The target is a BLUF domain-containing protein from Pseudomonadota: MDMSDLACWMYISRATILREDADQAIDAIVAVSRPRNAALQITGALVFSGDSFAQAIEGPAEAVAELRALIARDMRHAELMTVADGEQSSRDFASWSLAYSGTAHFVAREIERIRAAIHSEPYHSQRDLRRLLGELSS

The starting nanobody, numbered sequentially along its chain, is: EVKLVESGGGLVQPGGSLRLSCAASGSNSNFLEWGWYRQTPGKQRDLVADISIFGFPDYGDSVKGRFTISRDNTKNTVYLQMNSLKPEDTAVYYCYGEDFSGQTYWGQGTQVTVSS

The two are predicted to dock like this:
Amino acid sequence: MDMSDLACWMYISRATILREDADQAIDAIVAVSRPRNAALQITGALVFSGDSFAQAIEGPAEAVAELRALIARDMRHAELMTVADGEQSSRDFASWSLAYSGTAHFVAREIERIRAAIHSEPYHSQRDLRRLLGELSS
Amino acid sequence: EVKLVESGGGLVQPGGSLRLSCAASGSNSNFLEWGWYRQTPGKQRDLVADISIFGFPDYGDSVKGRFTISRDNTKNTVYLQMNSLKPEDTAVYYCYGEDFSGQTYWGQGTQVTVSS
């Protein structure tokens, strides 16, 4: 029980949002998430590819666990797959942001490649998702 | 309006080399994916090479080890160095880019012919 426990959780999920509602739904997510995550000392990045969400959250372990539970029951996505979780020695993100929202084939293709390899190559999937989120957020 | 302009195609003997260039006019070099496809008559367009905004290249199986892709963001240009060319490399080579909005851009194509 370390007073400095920094936890992370990364996931990929499939969006259940209709394409015509996507802009409005993403705006609503960001409007709630940005102030809540700042108050909870959560940093990270969210990506929306039109068909999928991918996210990393990092922060105090209890806050990460609470937010993870909220995300897991959110009806705006399904088929949630954890890519990485656990303790982390330092933050990868300065704040929480929507790093990408769009329909570029490159982003969708990277997410699908990572999703397909979660179980067979878990270390590579974790590294690749962290890299994708980091590069899109910078 | 973004336009992609290829140059460097031509006729070369087997075993020779060519360097293709593709310049983006009217924009900066912020493509998420930028590279080259090729097409022979009667066949589907095949990936030759691309390079992501992260700087990592990807190559089609038939050109791996012989072709090298690079990008120069200060010149808004992507390059394809083609070495050890074979008759099978004969095709029209198209520059291709995808921006952050998902909009795609294609060049008009440049002919590469490898024959003795």

All structures and binding effects here are model predictions, so experiments might show something different.

With E98F, in the binder's CDR3, predicted binding comes out weaker than for the starting sequence. Neither version settles into a reliable pose, so no contacts explain the difference. The starting design remains the parent sequence.

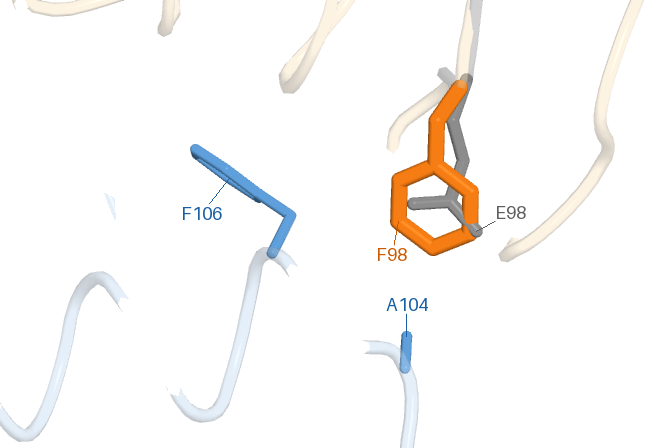
E98F near target Ala104 and Phe106, with the old binder laid onto the new pose, the old side chain in gray, the new one in orange and target residues in blue. The close-ups each come from a single predicted structure, whose polar contacts are dashed; the text goes by what most predictions agree on, which may be fewer bonds.

Against the target, the F100R mutant, also in CDR3, is predicted to perform far better than the parent sequence. With Phe100 the binder has no clear placement. Arg100 hydrogen-bonds to the backbone of target Ala99 and Leu136 and rests against target Tyr100 and Leu136, while its own backbone bonds to that tyrosine. Arginine's long reach and hydrogen-bond donors probably provide an anchor that phenylalanine cannot. This mutant becomes the parent sequence.

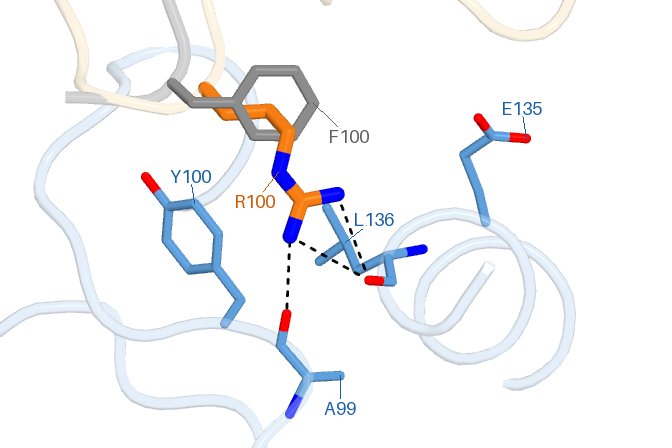
F100R with target Ala99, Tyr100, Glu135 and Leu136.

Relative to the parent sequence, F56Y with P57I in CDR2 makes the modelled interaction stronger. Binder Phe56 only leans on target Arg131, whereas Tyr56 lies against Phe106, Glu110 and Arg113 and hydrogen-bonds to Glu110, Arg113 and Arg131. Position 57 makes no lasting contact as either residue. A hydroxyl seems well suited to this charged patch, although Ile57 could also help by reshaping the loop. Both swaps are carried forward.

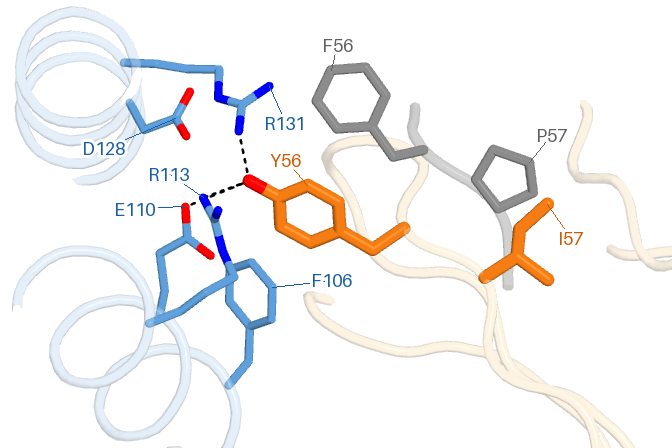
F56Y and P57I with target Phe106, Glu110, Arg113 and Arg131.

With F54N and Y56W applied in CDR2, binding is expected to be greatly reduced. Binder Phe54 spans target Phe106, Glu110, Arg131, Leu132 and Glu135, but the small, polar Asn54 reaches only Phe106 and Arg131. Trp56 holds none of the tyrosine's contacts. Either loss could account for the drop, and the parent sequence stays.

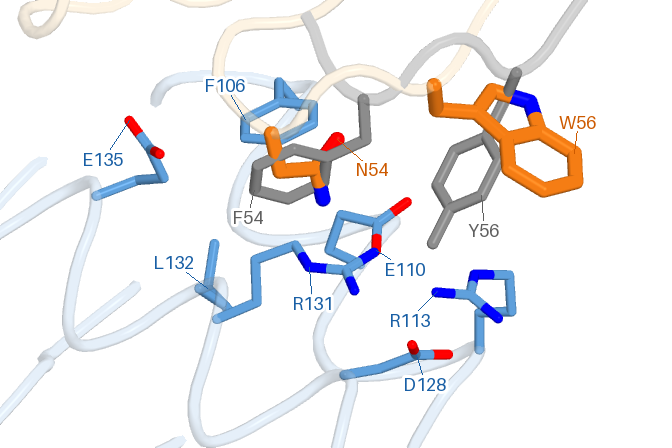
F54N and Y56W with target Phe106, Glu110, Arg113, Arg131, Leu132 and Glu135.

With E33I in CDR1 and R100L in CDR3, computed binding comes out far weaker than for the parent sequence. Binder Glu33 normally touches target Phe106 and forms a salt bridge with Arg109, while Arg100 now bonds to the backbone of target Glu135. Hydrocarbon side chains can supply neither polar link, which may be why the mutant has no dependable pose. It is set aside.

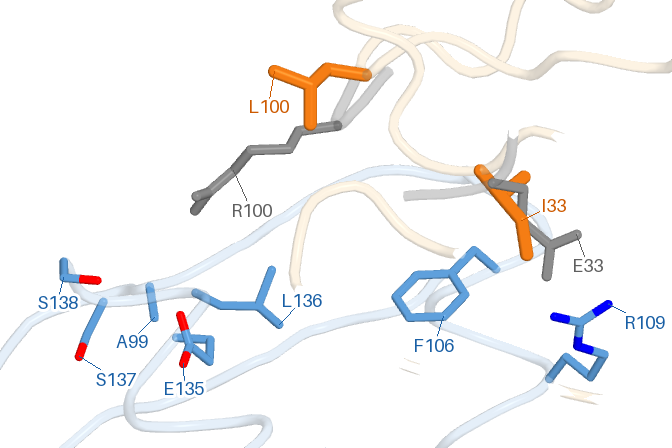
E33I and R100L with target Ala99, Phe106, Arg109, Glu135 and Leu136.

The mutant carrying E33S and S52R is predicted to perform far worse than the parent sequence. Its placement on the target is uncertain. Ser33 lacks the charge to pair with target Arg109. In CDR2, the small Ser52 sits against target Phe106, where an arginine may be too large. Neither swap is kept.

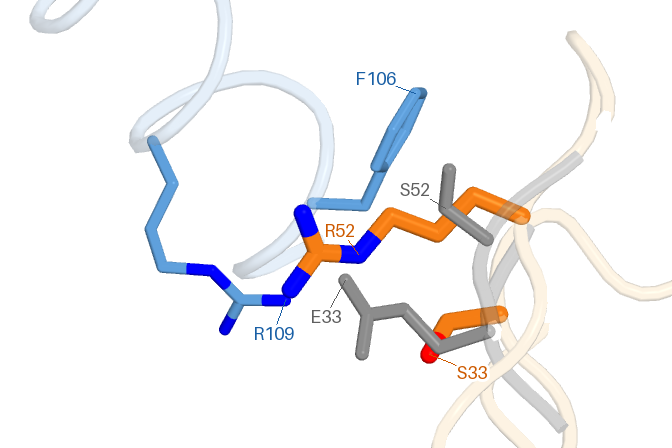
E33S and S52R with target Phe106 and Arg109.

Relative to the parent sequence, F54N with R100H makes the predicted interaction much weaker. No convincing pose remains. The binder gives up Phe54's broad contact with the target's helices, and His100 is probably too short to reach the backbone as arginine does. The two effects cannot be separated, and the mutant is dropped.

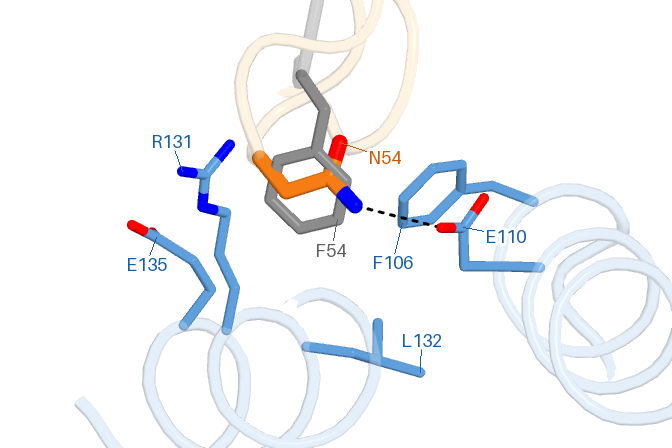
F54N with target Phe106, Glu110, Arg131, Leu132 and Glu135.

With F54T and E98F applied, modelled binding is sharply reduced. Again the binder finds no settled position. Threonine offers much less surface than Phe54. Binder Glu98 lies against target Ala104 and His105 and hydrogen-bonds to His105 and the backbone of His105 and Phe106, bonds that a phenyl ring cannot make. The parent sequence is unchanged.

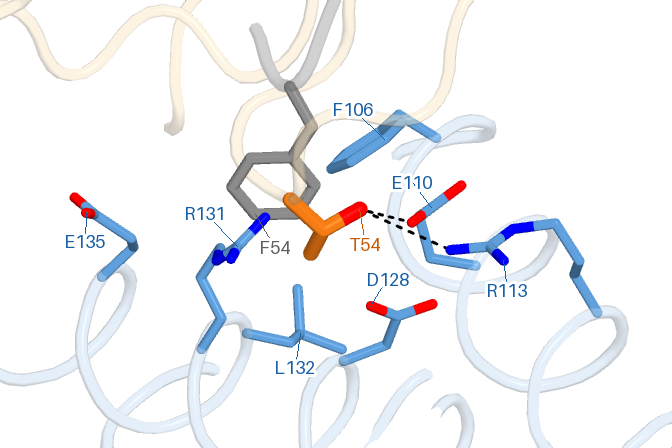
F54T with target Phe106, Glu110, Arg131, Leu132 and Glu135.

With L32R and E33M in CDR1, predicted binding comes out far weaker than for the parent sequence. Both original residues touch target Phe106, and the mutant has no trustworthy pose. Arg32 puts a charge where leucine offers a greasy surface, and Met33 removes the acid that pairs with target Arg109. Either could be responsible, and both are discarded.

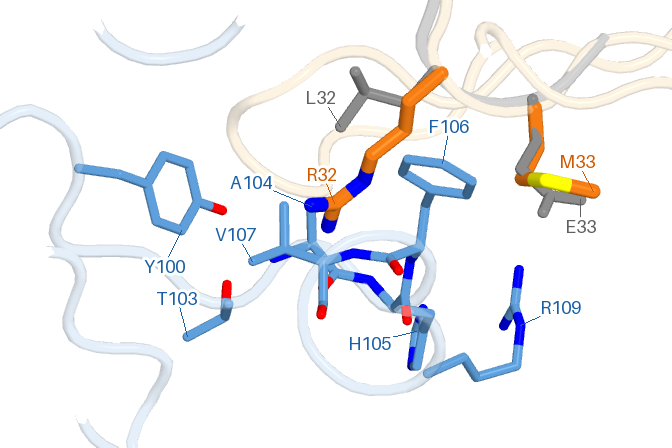
L32R and E33M near target Tyr100, Phe106 and Arg109, with the mutant laid onto the earlier design's pose.

Against the target, the mutant with I53L in CDR2 and D99S in CDR3 is predicted to fare far worse than the parent sequence. Binder Ile53 touches target Phe106 and Glu135, but Leu53 has no persistent contact, and Tyr56 loses its hydrogen bonds. Position 99 only grazes target Ala104 either way. Isoleucine's branching may help shape CDR2, though this pair does not isolate it. The parent sequence stands.

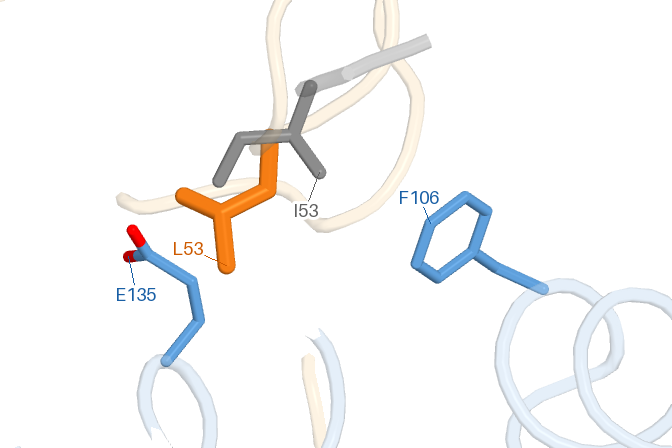
I53L with target Phe106 and Glu135.

Relative to the parent sequence, S101H with G102D in CDR3 makes the computed interaction much weaker. Binder Ser101 bonds through its backbone to target Thr103, a link His101 loses. Binder Gly102 only brushes target Thr103 and Ala104, while Asp102 touches target Gly102 and hydrogen-bonds to Thr103. However, Tyr56 lets go of target Glu110, and Glu98 loses a bond to target His105. The local gain apparently comes at a cost elsewhere, and the swaps are not kept.

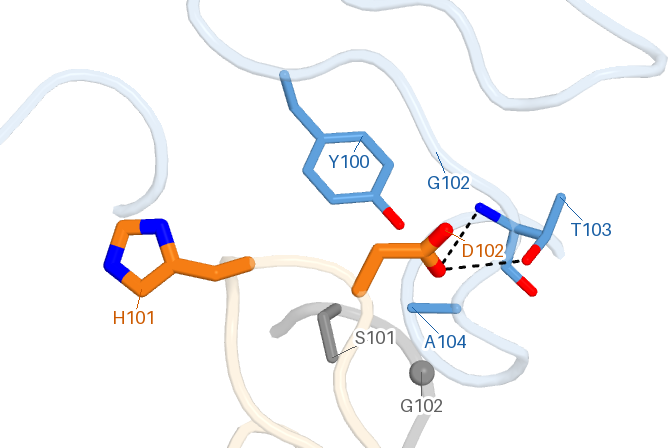
S101H and G102D with target Tyr100, Gly102, Thr103 and Ala104.

With E33M and Y56R applied, binding is expected to be reduced. Met33 still touches target Phe106 but cannot form the salt bridge to Arg109. Arg56 replaces the tyrosine's contacts with a salt bridge to target Glu110, yet also sits against the like-charged Arg113. A neutral hydroxyl plausibly suits this mix of charges better. The parent sequence stays.

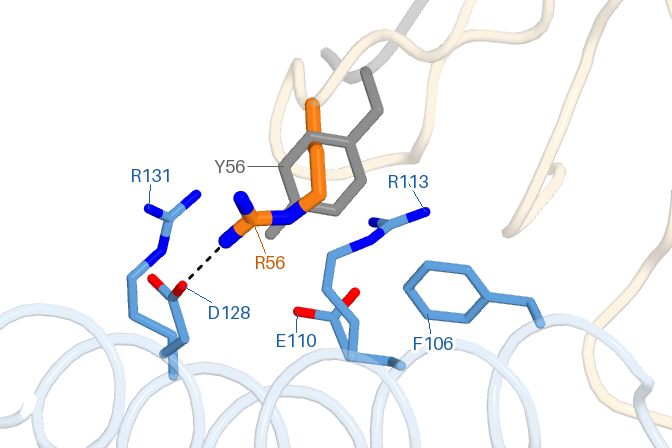
Y56R with target Phe106, Glu110, Arg113 and Arg131.

With I53L and G102F, modelled binding comes out far weaker than for the parent sequence. Leu53 again loses the isoleucine's contacts. Binder Phe102 reaches target Tyr100 and Ser101, which the glycine does not, but the pose moves and Tyr56 loses its bonds to target Glu110 and Arg131. The added bulk may displace the binder, or Leu53 may be the cause. The mutant is set aside.

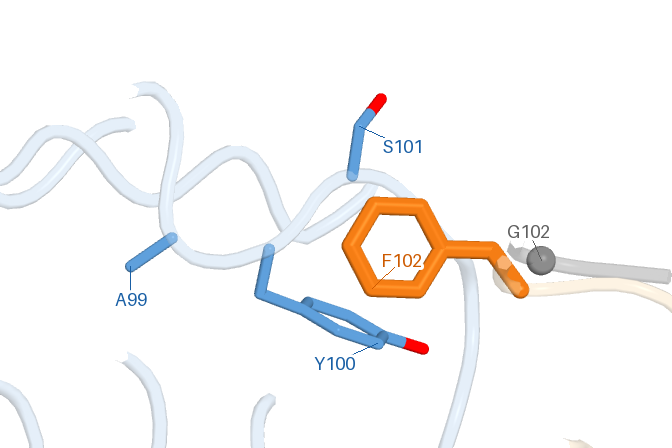
G102F with target Ala99, Tyr100 and Ser101, with the old binder laid onto the new pose.

The S52W mutant is predicted to perform far worse against the target than the parent sequence. Binder Ser52 fits against target Phe106, and with tryptophan there no reliable pose is found. This lone swap suggests a space too tight for a large side chain, which also fits the Arg52 mutant. Serine is retained.

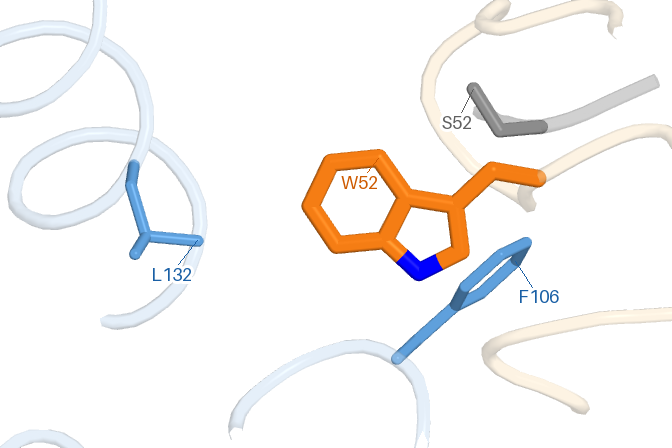
S52W with target Phe106 and Leu132.

Relative to the parent sequence, D58F in CDR2 with E98L in CDR3 makes the predicted interaction much stronger. Binder Asp58 has no stable contact, whereas Phe58 lies against target Arg109, possibly as a cation–π pair. Leu98 keeps the contact with target Ala104 but gives up glutamate's hydrogen bonds. The binder shifts, and its Glu33 takes over bonding to target His105 and the neighbouring backbone, while its Leu32 reaches target Tyr100. Binder Ile53 and Phe54 lose some contacts. Neither swap can be credited alone, and together they form the new parent sequence.

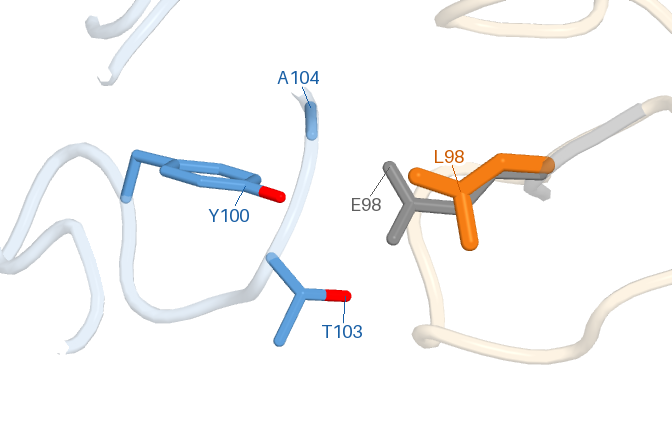
E98L with target Tyr100, Thr103 and Ala104, with the old binder laid onto the new pose.

With L98A applied, computed binding is reduced. Unlike leucine, Ala98 has no steady hold on target Ala104. Binder Tyr37 and Leu47 pick up contacts with target His105, but Glu33 loses its salt bridge to Arg109. Leucine's bulk probably helps seat the binder, so Leu98 stays.

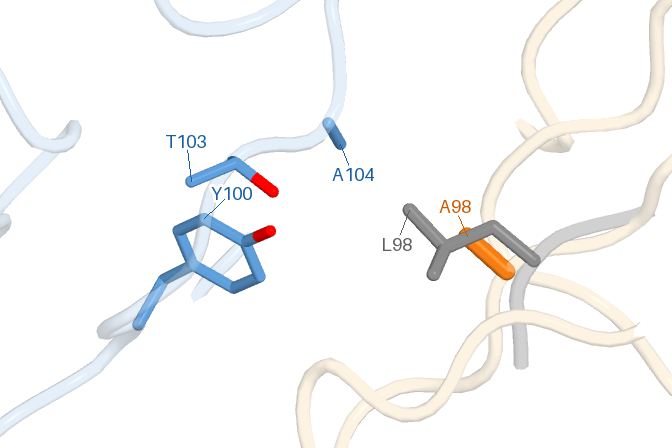
L98A with target Tyr100, Thr103 and Ala104.

The best design overall carries F56Y, P57I, D58F, E98L and F100R, and is predicted to bind far better than the start: EVKLVESGGGLVQPGGSLRLSCAASGSNSNFLEWGWYRQTPGKQRDLVADISIFGYIFYGDSVKGRFTISRDNTKNTVYLQMNSLKPEDTAVYYCYGLDRSGQTYWGQGTQVTVSS

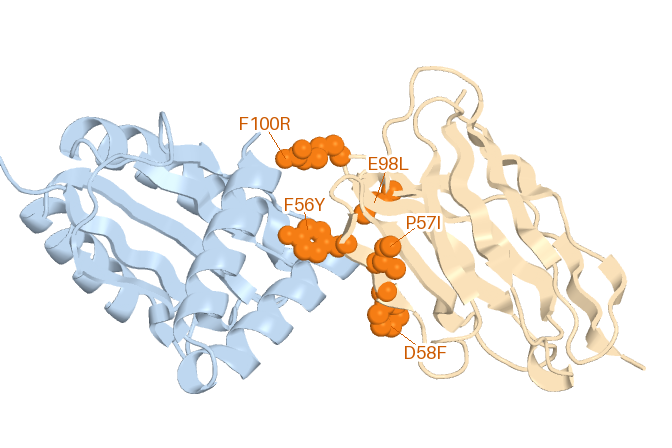
The final complex, with the target in pale blue, the binder in pale orange and side chains that differ from the start as orange spheres.

The predictions favor a binder that surrounds target Phe106, using leucine at 32, a small serine at 52, phenylalanine at 54 and tyrosine at 56. In the final pose, that tyrosine also touches target Glu110 and Leu132 and hydrogen-bonds to Glu135. Target Arg109 is met by the acids of binder Glu33 and Asp50 and by the ring of Phe58, with Glu33 also bonding to target His105. In CDR3, the predictions favor arginine at 100, reaching the backbone of target Ala99 and Leu136, and a mid-sized hydrophobic leucine at 98 against target Ala104.

The clearest things to avoid, each tested alone, are tryptophan at binder position 52, alanine in place of Leu98 and phenylalanine at 100. Paired swaps also argue, less directly, against removing the charge at 33, adding one at 32, shrinking Phe54, replacing Ile53 with leucine, putting arginine or tryptophan at 56, or enlarging Ser101 and Gly102.